The target is a GTP-binding protein from Limnobacter: MATRLILIHHTNMILRAAHLKQCLEQQLHQSQKITVFASGEVFSIVEPDLQAQLLKDEQHYRGLGVHWLRMAPGCACCSSRLVIQTHLGRTLRLNPPDVLILEVDSGGHVDTLMQWLSTDQWQHWFSSIEVFTPKQA

The starting minibinder is: NEEDFDYKKYYDILKDLYDLAKPKGLEDEIEFIPAIMDEFDYYLKSGSEKEVREFMRLILAYAESIRKRLKQ

Co-folded model of the target and the binder:
């Protein structure tokens, strides 16, 4: 019933993409319905082969049934919050997943985001809220 | 405090951003605006006063951010 919320946070967007992929591989074994709120920073990558590879990985997971929502890139302050809050509220009310994975932008403040999501307004939607800890291979 | 519950101002802000960005081909920027308007409707119908004021404040921050990016 309640959604597991997992935050993916790293200031290096290449490492963050690897962490997101690792998280997805773990969740695909266990969860039936996964939604990803993905960072728009992929479109800021100037290396076209790298950008293309990251978008190809996204297409792969969409083909496996992962629902993928792209967040516009924004500053580290309130602008990303409105978009996240809008889509989060609509998703949780209308089409709640088993797992919601939120990719935090390089300039994002994960502690502020966690504080916000832990309020009474939001915490009741989630069975857990955690920041993903990647494993070594 | 100025017009605390003048929600029309916030719809006007979002509408103006949509109209400004649409002819510039900024689809990634404007695709969220209709959903934001729908979410504001939700808060006006079902939210507490605190939740509505918070969402209004977030609309102002969003607008400032988008205008800044449109100048680039």
């Amino acid at each position: 019933m309640a959604t597991r919320l997992i935050l993916i946070h790293h200031t290096n967007m290449i490492l963050r993409a690897a962490h997101l992929k690792q998280c997805l591989e773990q969740q695909l074994h266990q969860s039936q319905k996964i939604t990803v709120f993905a960072s728009g920073e992929v479109f800021s990558i100037v290396e076209p082969d790298l950008q293309a590879q990251l978008l190809k990985d996204e297409q792969h997971y969409r083909g496996l049934g992962v629902h993928w929502l792209r967040m516009a890139p924004g500053c580290a302050c309130c602008s990303s919050r409105l978009v996240i809050q809008t889509h989060l509220g609509r998703t949780l009310r209308l089409n709640p997943p088993d797992v919601l994975i939120l990719e935090v932008d390089s300039g994002g403040h994960v502690d502020t985001l966690m504080q916000w999501l832990s309020t009474d307004q939001w915490q009741h939607w989630f069975s857990s809220i955690e920041v993903f800890t990647p494993k070594q291979a | 405090n100025e017009e605390d519950f003048d929600y029309k101002k916030y719809y006007d802000i979002l509408k103006d951003l949509y109209d400004l960005a649409k002819p510039k081909g900024l689809e990634d920027e404007i695709e969220f605006i209709p959903a934001i308007m729908d979410e504001f409707d939700y808060y006006l119908k079902s939210g507490s006063e605190k939740e509505v004021r918070e969402f209004m404040r977030l609309i102002l921050a969003y607008a400032e951010s988008i205008r800044k990016r449109l100048k680039q």

All structures and binding effects described here are computed predictions, not measurements.

Would changing the binder's D to G at position 28, A to S at position 61 and Y to L at position 62 disrupt binding?

Result: Yes, predicted binding weakens, so the starting design remains the current lead. Binder Y62 rests against target L82 and V83, whereas the smaller leucine reaches only L82, and binder I59 also loses L82. Thinner hydrophobic packing may be responsible, since positions 28 and 61 make little or no contact.

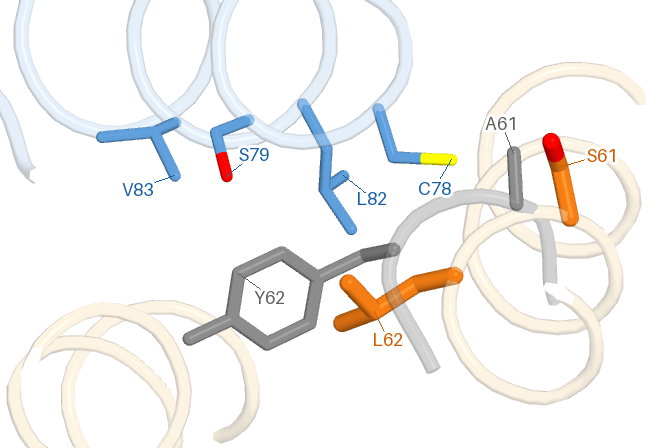
Y to L at position 62 and A to S at position 61, old side chains gray and new orange, with target S79, L82 and V83 in blue. Dashes in these pictures mark polar contacts in a single prediction; the text counts only contacts that most of the models share.

What do F to L at position 32, E to L at position 54 and Y to L at position 62 do to binding?

Result: They greatly impair predicted binding, and no reliable complex emerges. In the current lead, F32 nestles among target M71, A72, V83 and H87, and E54 forms a salt bridge with target R81. That charge and two rings disappear together, so their effects cannot be separated.

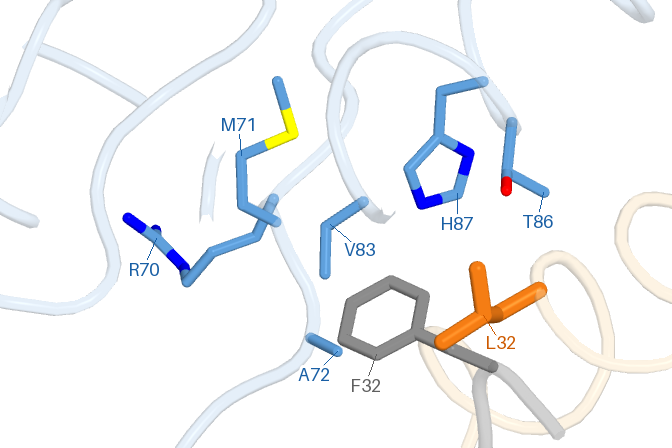
F to L at position 32, with target M71, A72, V83 and H87.

What is the verdict on E to N at position 39, E to T at position 51 and A to V at position 61?

Result: Strongly detrimental in the prediction, with the binder's placement uncertain. The current lead's E39 lies against target T86 and pairs with R93, while its E51 meets target Q121. Neutral asparagine cannot preserve the charge pair, which may contribute.

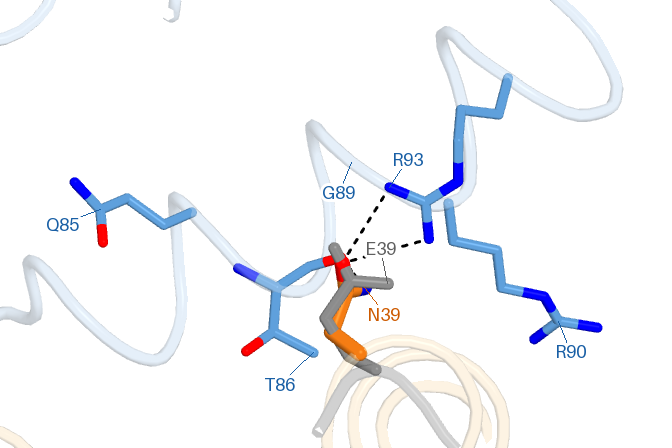
E to N at position 39, with target T86, R90 and R93.

Suppose E to L at position 51, E to Y at position 54 and L to I at position 58 are introduced. What happens to binding?

Result: It is predicted to weaken sharply. The original residues, all on the binder's third helix, contact target Q121, R81 and L82. Removing two acids and moving a side-chain branch may spoil that fit, but there is no dependable structure to check.

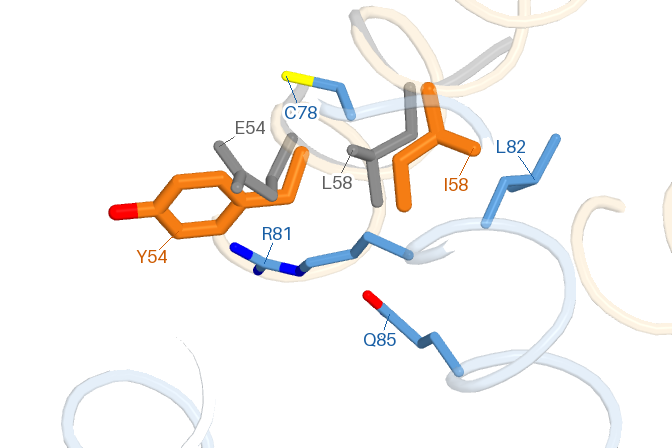
L to I at position 58 and E to Y at position 54, overlaid on the current lead's pose beside target R81 and L82.

Would E to D at position 51, E to N at position 54 and L to A at position 58 disrupt binding?

Result: Yes, modelled binding is severely disrupted. Binder D51 still meets target Q121, but N54 loses the salt bridge to target R81, and A58 retains only target L82. Reduced coverage of R81 plausibly outweighs a new contact between binder F55 and target Q85.

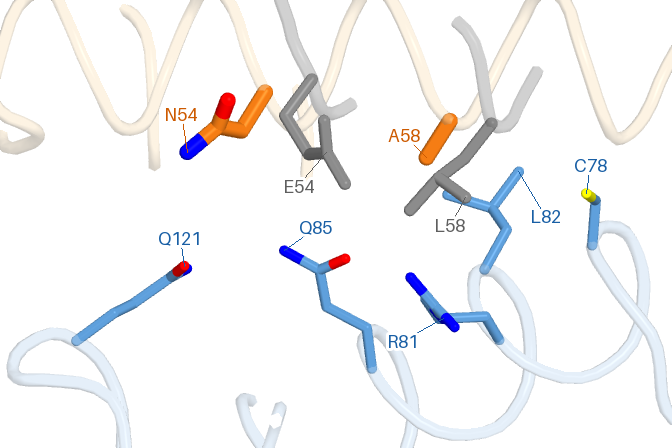
L to A at position 58 and E to N at position 54, with target R81, L82 and Q121.

How do F to N at position 32, E to L at position 51 and R to V at position 69 affect binding?

Result: They leave predicted binding about unchanged and are not kept. Binder N32 trades broad packing for a hydrogen bond to target H87, which may partly compensate. Binder L51 still touches target Q121, and position 69 has no lasting contact. Binder E54 loses its bridge to target R81, suggesting that this pair is not indispensable.

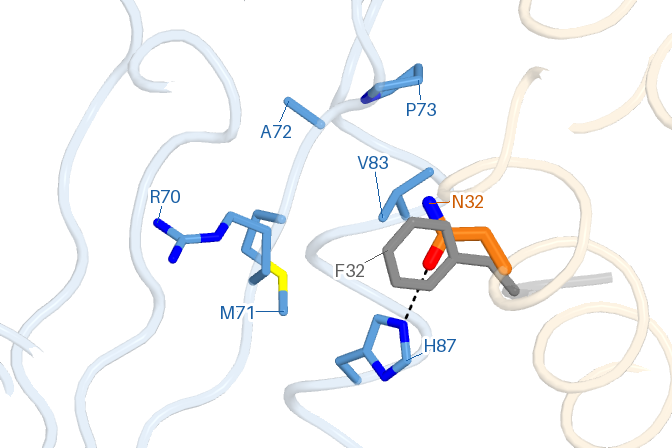
F to N at position 32, with target M71, V83 and H87.

What is the verdict on F to W at position 32, E to D at position 39 and R to N at position 69?

Result: Highly detrimental to predicted binding, with no trustworthy pose. Tryptophan might crowd target V83 and H87, and the shorter aspartate might struggle to reach target R93, but both ideas are conjecture.

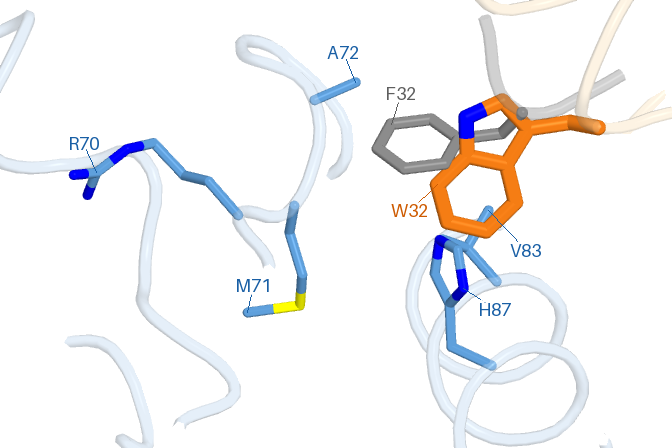
F to W at position 32, with target A72, V83 and H87.

Suppose the binder takes E to D at position 29, F to A at position 32 and Y to I at position 62. What follows?

Result: Computed binding falls steeply, and the binder cannot be placed reliably. Binder E29 only grazes target A72, so losing both aromatic rings around target V83 seems the likelier cause.

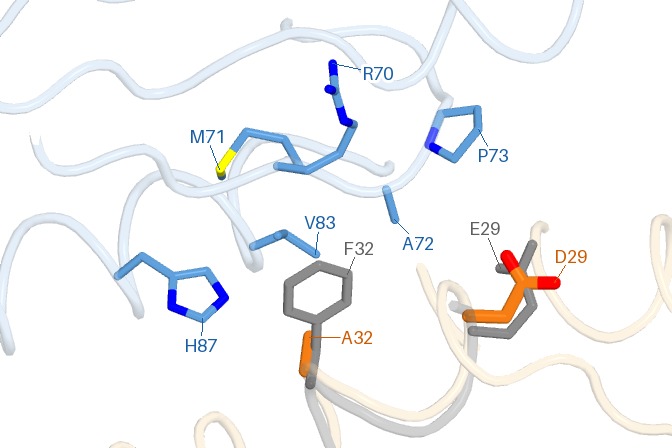
F to A at position 32 and E to D at position 29, with target A72, V83 and H87.

Would A to L at position 35, I to V at position 36 and D to E at position 38 disrupt binding?

Result: No, predicted binding improves, and this design becomes the current lead. On the binder's second helix, L35 and E38 keep the packing and salt bridge with target R90, and their greater length may suit its long, flexible side chain. Binder V36 keeps target L82 but releases T86, while binder F32 gains both and binder D28 gains target P73. No replacement earns the credit alone.

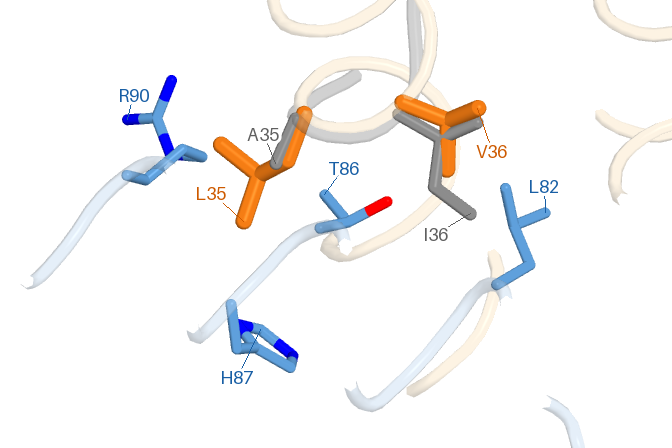
I to V at position 36 and A to L at position 35, with target L82, T86 and R90.

What do L to E at position 35, E to Q at position 51 and L to W at position 58 do to binding?

Result: They badly impair predicted binding, and the binder shifts. Its E35 no longer lies against target R90, its Q51 leaves target Q121, and its W58 merely brushes target R81, L82 and Q85. Binder E54's salt bridge also goes. Charge and bulk may be poor substitutes for two fitted leucines.

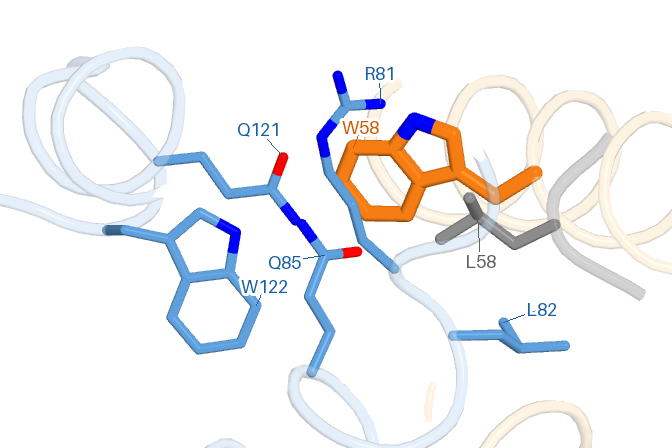
L to W at position 58, with target R81, L82 and Q85.

What is the verdict on D to E at position 28, F to Y at position 32 and L to F at position 58?

Result: Very detrimental to modelled binding. Binder Y32 gains hydrogen bonds to target T86 and the backbone of L82 and V83, and binder F58 keeps leucine's partners. However, binder E28 loses target P73, and binder F55 loses target Q85. These mixed changes do not readily explain so large a drop.

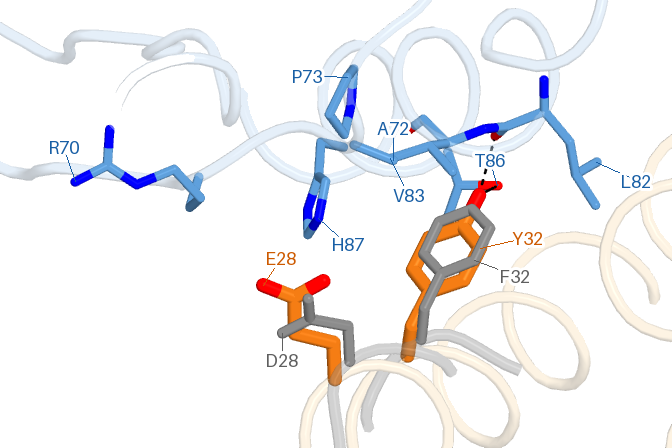
F to Y at position 32 and D to E at position 28, with target P73, L82, V83 and T86.

Suppose F to L at position 32, E to A at position 51 and L to S at position 58 are introduced. How does binding respond?

Result: It is expected to weaken. Binder L32 loses target L82 and T86, A51 only skims target Q121, and S58 loses target R81. Binder Y43 also drops its hydrogen bond to target Q85. The three smaller side chains probably fill the interface less well.

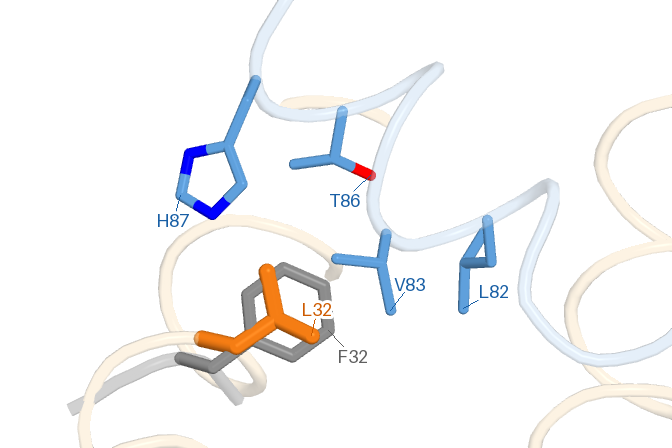
F to L at position 32, with target L82, V83, T86 and H87.

Would L to T at position 35, Y to H at position 42 and E to D at position 51 disrupt binding?

Result: Yes, predicted binding declines. The three positions keep their respective target partners, R90, R93 and Q121, and binder H42 even adds a hydrogen bond to R93. Binder F55 loses target Q85, but the contacts offer no clear explanation.

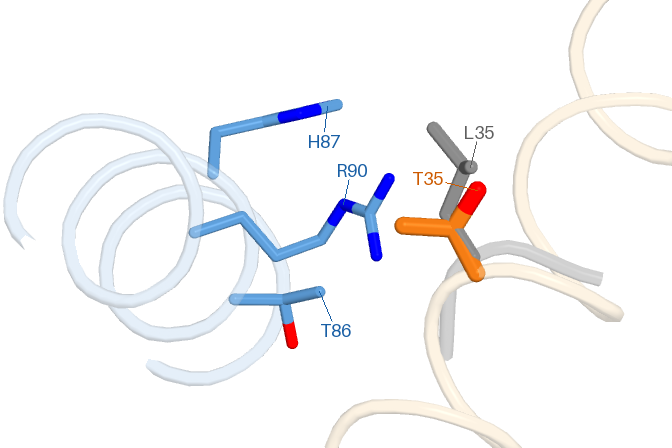
L to T at position 35, with target T86, H87 and R90.

How do D to F at position 28, F to M at position 32 and Y to V at position 62 affect binding?

Result: They impair computed binding. Binder F28 settles against target M71, A72 and V83, and V62 touches target S79 and L82. Binder M32, however, keeps only V83 of four target partners, so the new packing may not repay that loss.

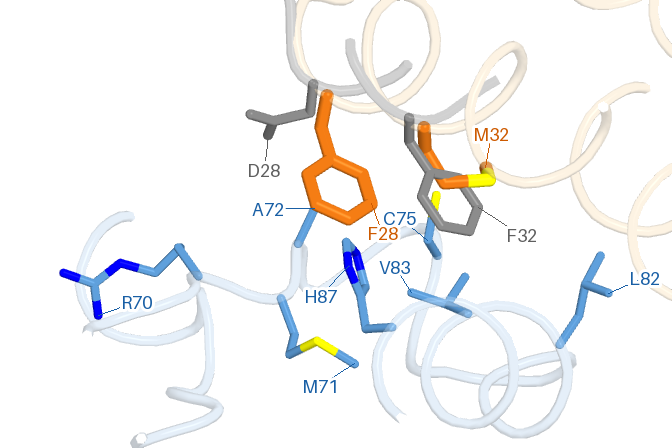
F to M at position 32 and D to F at position 28, with target M71, A72 and V83.

What is the verdict on L to F at position 35, E to N at position 54 and F to Y at position 55?

Result: Severely detrimental in the prediction, leaving the bound arrangement unresolved. The design enlarges the residue against target R90, removes the charge facing R81 and adds a hydroxyl near hydrophobic L82. Any of these could contribute.

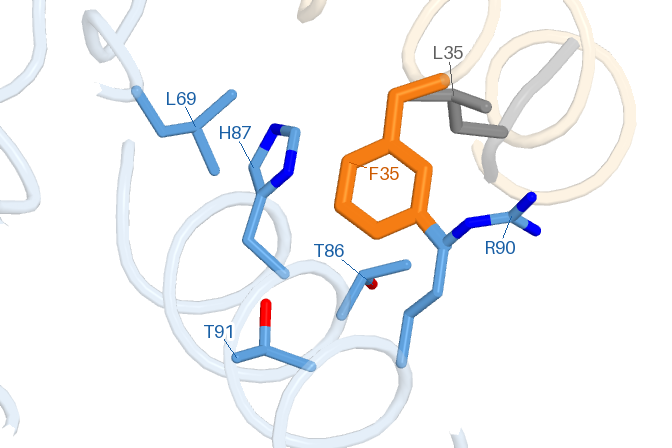
L to F at position 35, with target T86, H87 and R90.

Suppose the binder takes D to Q at position 28, S to T at position 48 and I to M at position 66. What happens?

Result: Predicted binding improves, and all three replacements pass into the current lead. Binder Q28 extends its packing from target P73 to F43 and A72, while binder E29 gains target P73 and binder Y62 regains target V83. Positions 48 and 66 make no persistent contact, so the longer, neutral glutamine is a plausible contributor, though it is not tested alone.

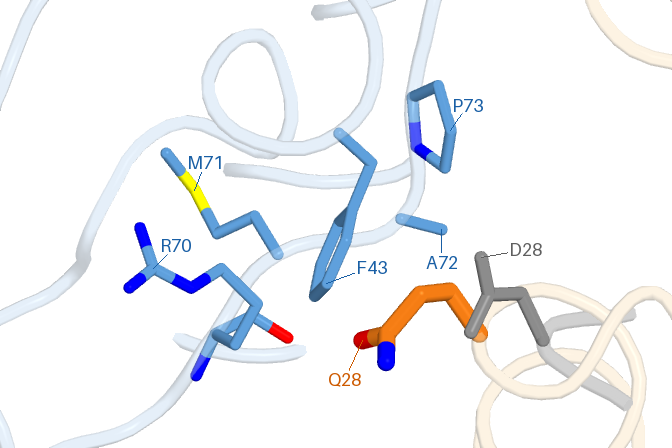
D to Q at position 28, with target F43, A72 and P73.

Would F to N at position 32, L to F at position 35 and L to V at position 58 disrupt binding?

Result: Yes, modelled binding weakens. Binder N32 hydrogen-bonds to target H87 and the M71 backbone but gives up packing against A72, L82 and T86. Binder F35 adds target H87, V58 keeps its partners, and binder Q28 loses target F43. Here the new bonds apparently fail to offset the lost packing.

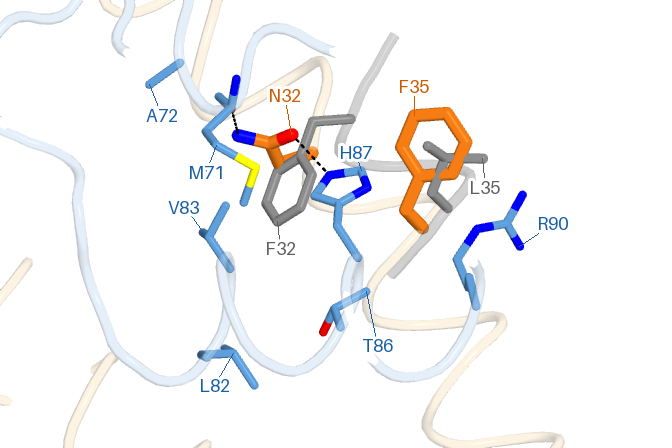
F to N at position 32 and L to F at position 35, with target M71, H87 and R90.

The best design overall, predicted to bind far better than the start, carries Q28, L35, V36, E38, T48 and M66: NEEDFDYKKYYDILKDLYDLAKPKGLEQEIEFIPLVMEEFDYYLKSGTEKEVREFMRLILAYAESMRKRLKQ

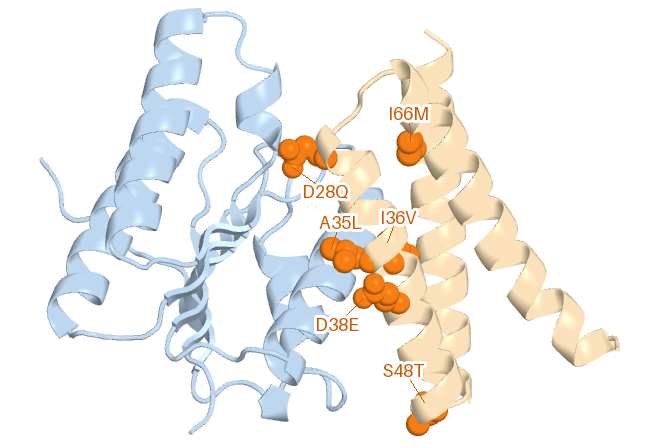
The final complex, with the target pale blue, the binder pale orange and side chains that differ from the start as orange spheres.

The predictions favor a binder that covers target L82 and V83 with hydrophobic side chains: F32, V36, F55, L58, I59 and Y62. Beside these, they favor binder Q28 against target F43, A72 and P73, and binder L35 with acidic E38 against target R90. Binder E39 and Y42 engage target R93, binder E54 pairs with target R81, and binder Y43 hydrogen-bonds to target Q85 and Q121.

Because replacements come in groups, single-position rules remain tentative. The predictions generally disfavor shrinking several packing residues together, removing the ring at position 62, placing an aromatic at 58 or replacing the acids at 39 and 54. Phenylalanine is the safest choice at 32, although asparagine is tolerated in one combination, and extra hydrogen bonds do not guarantee better predicted binding.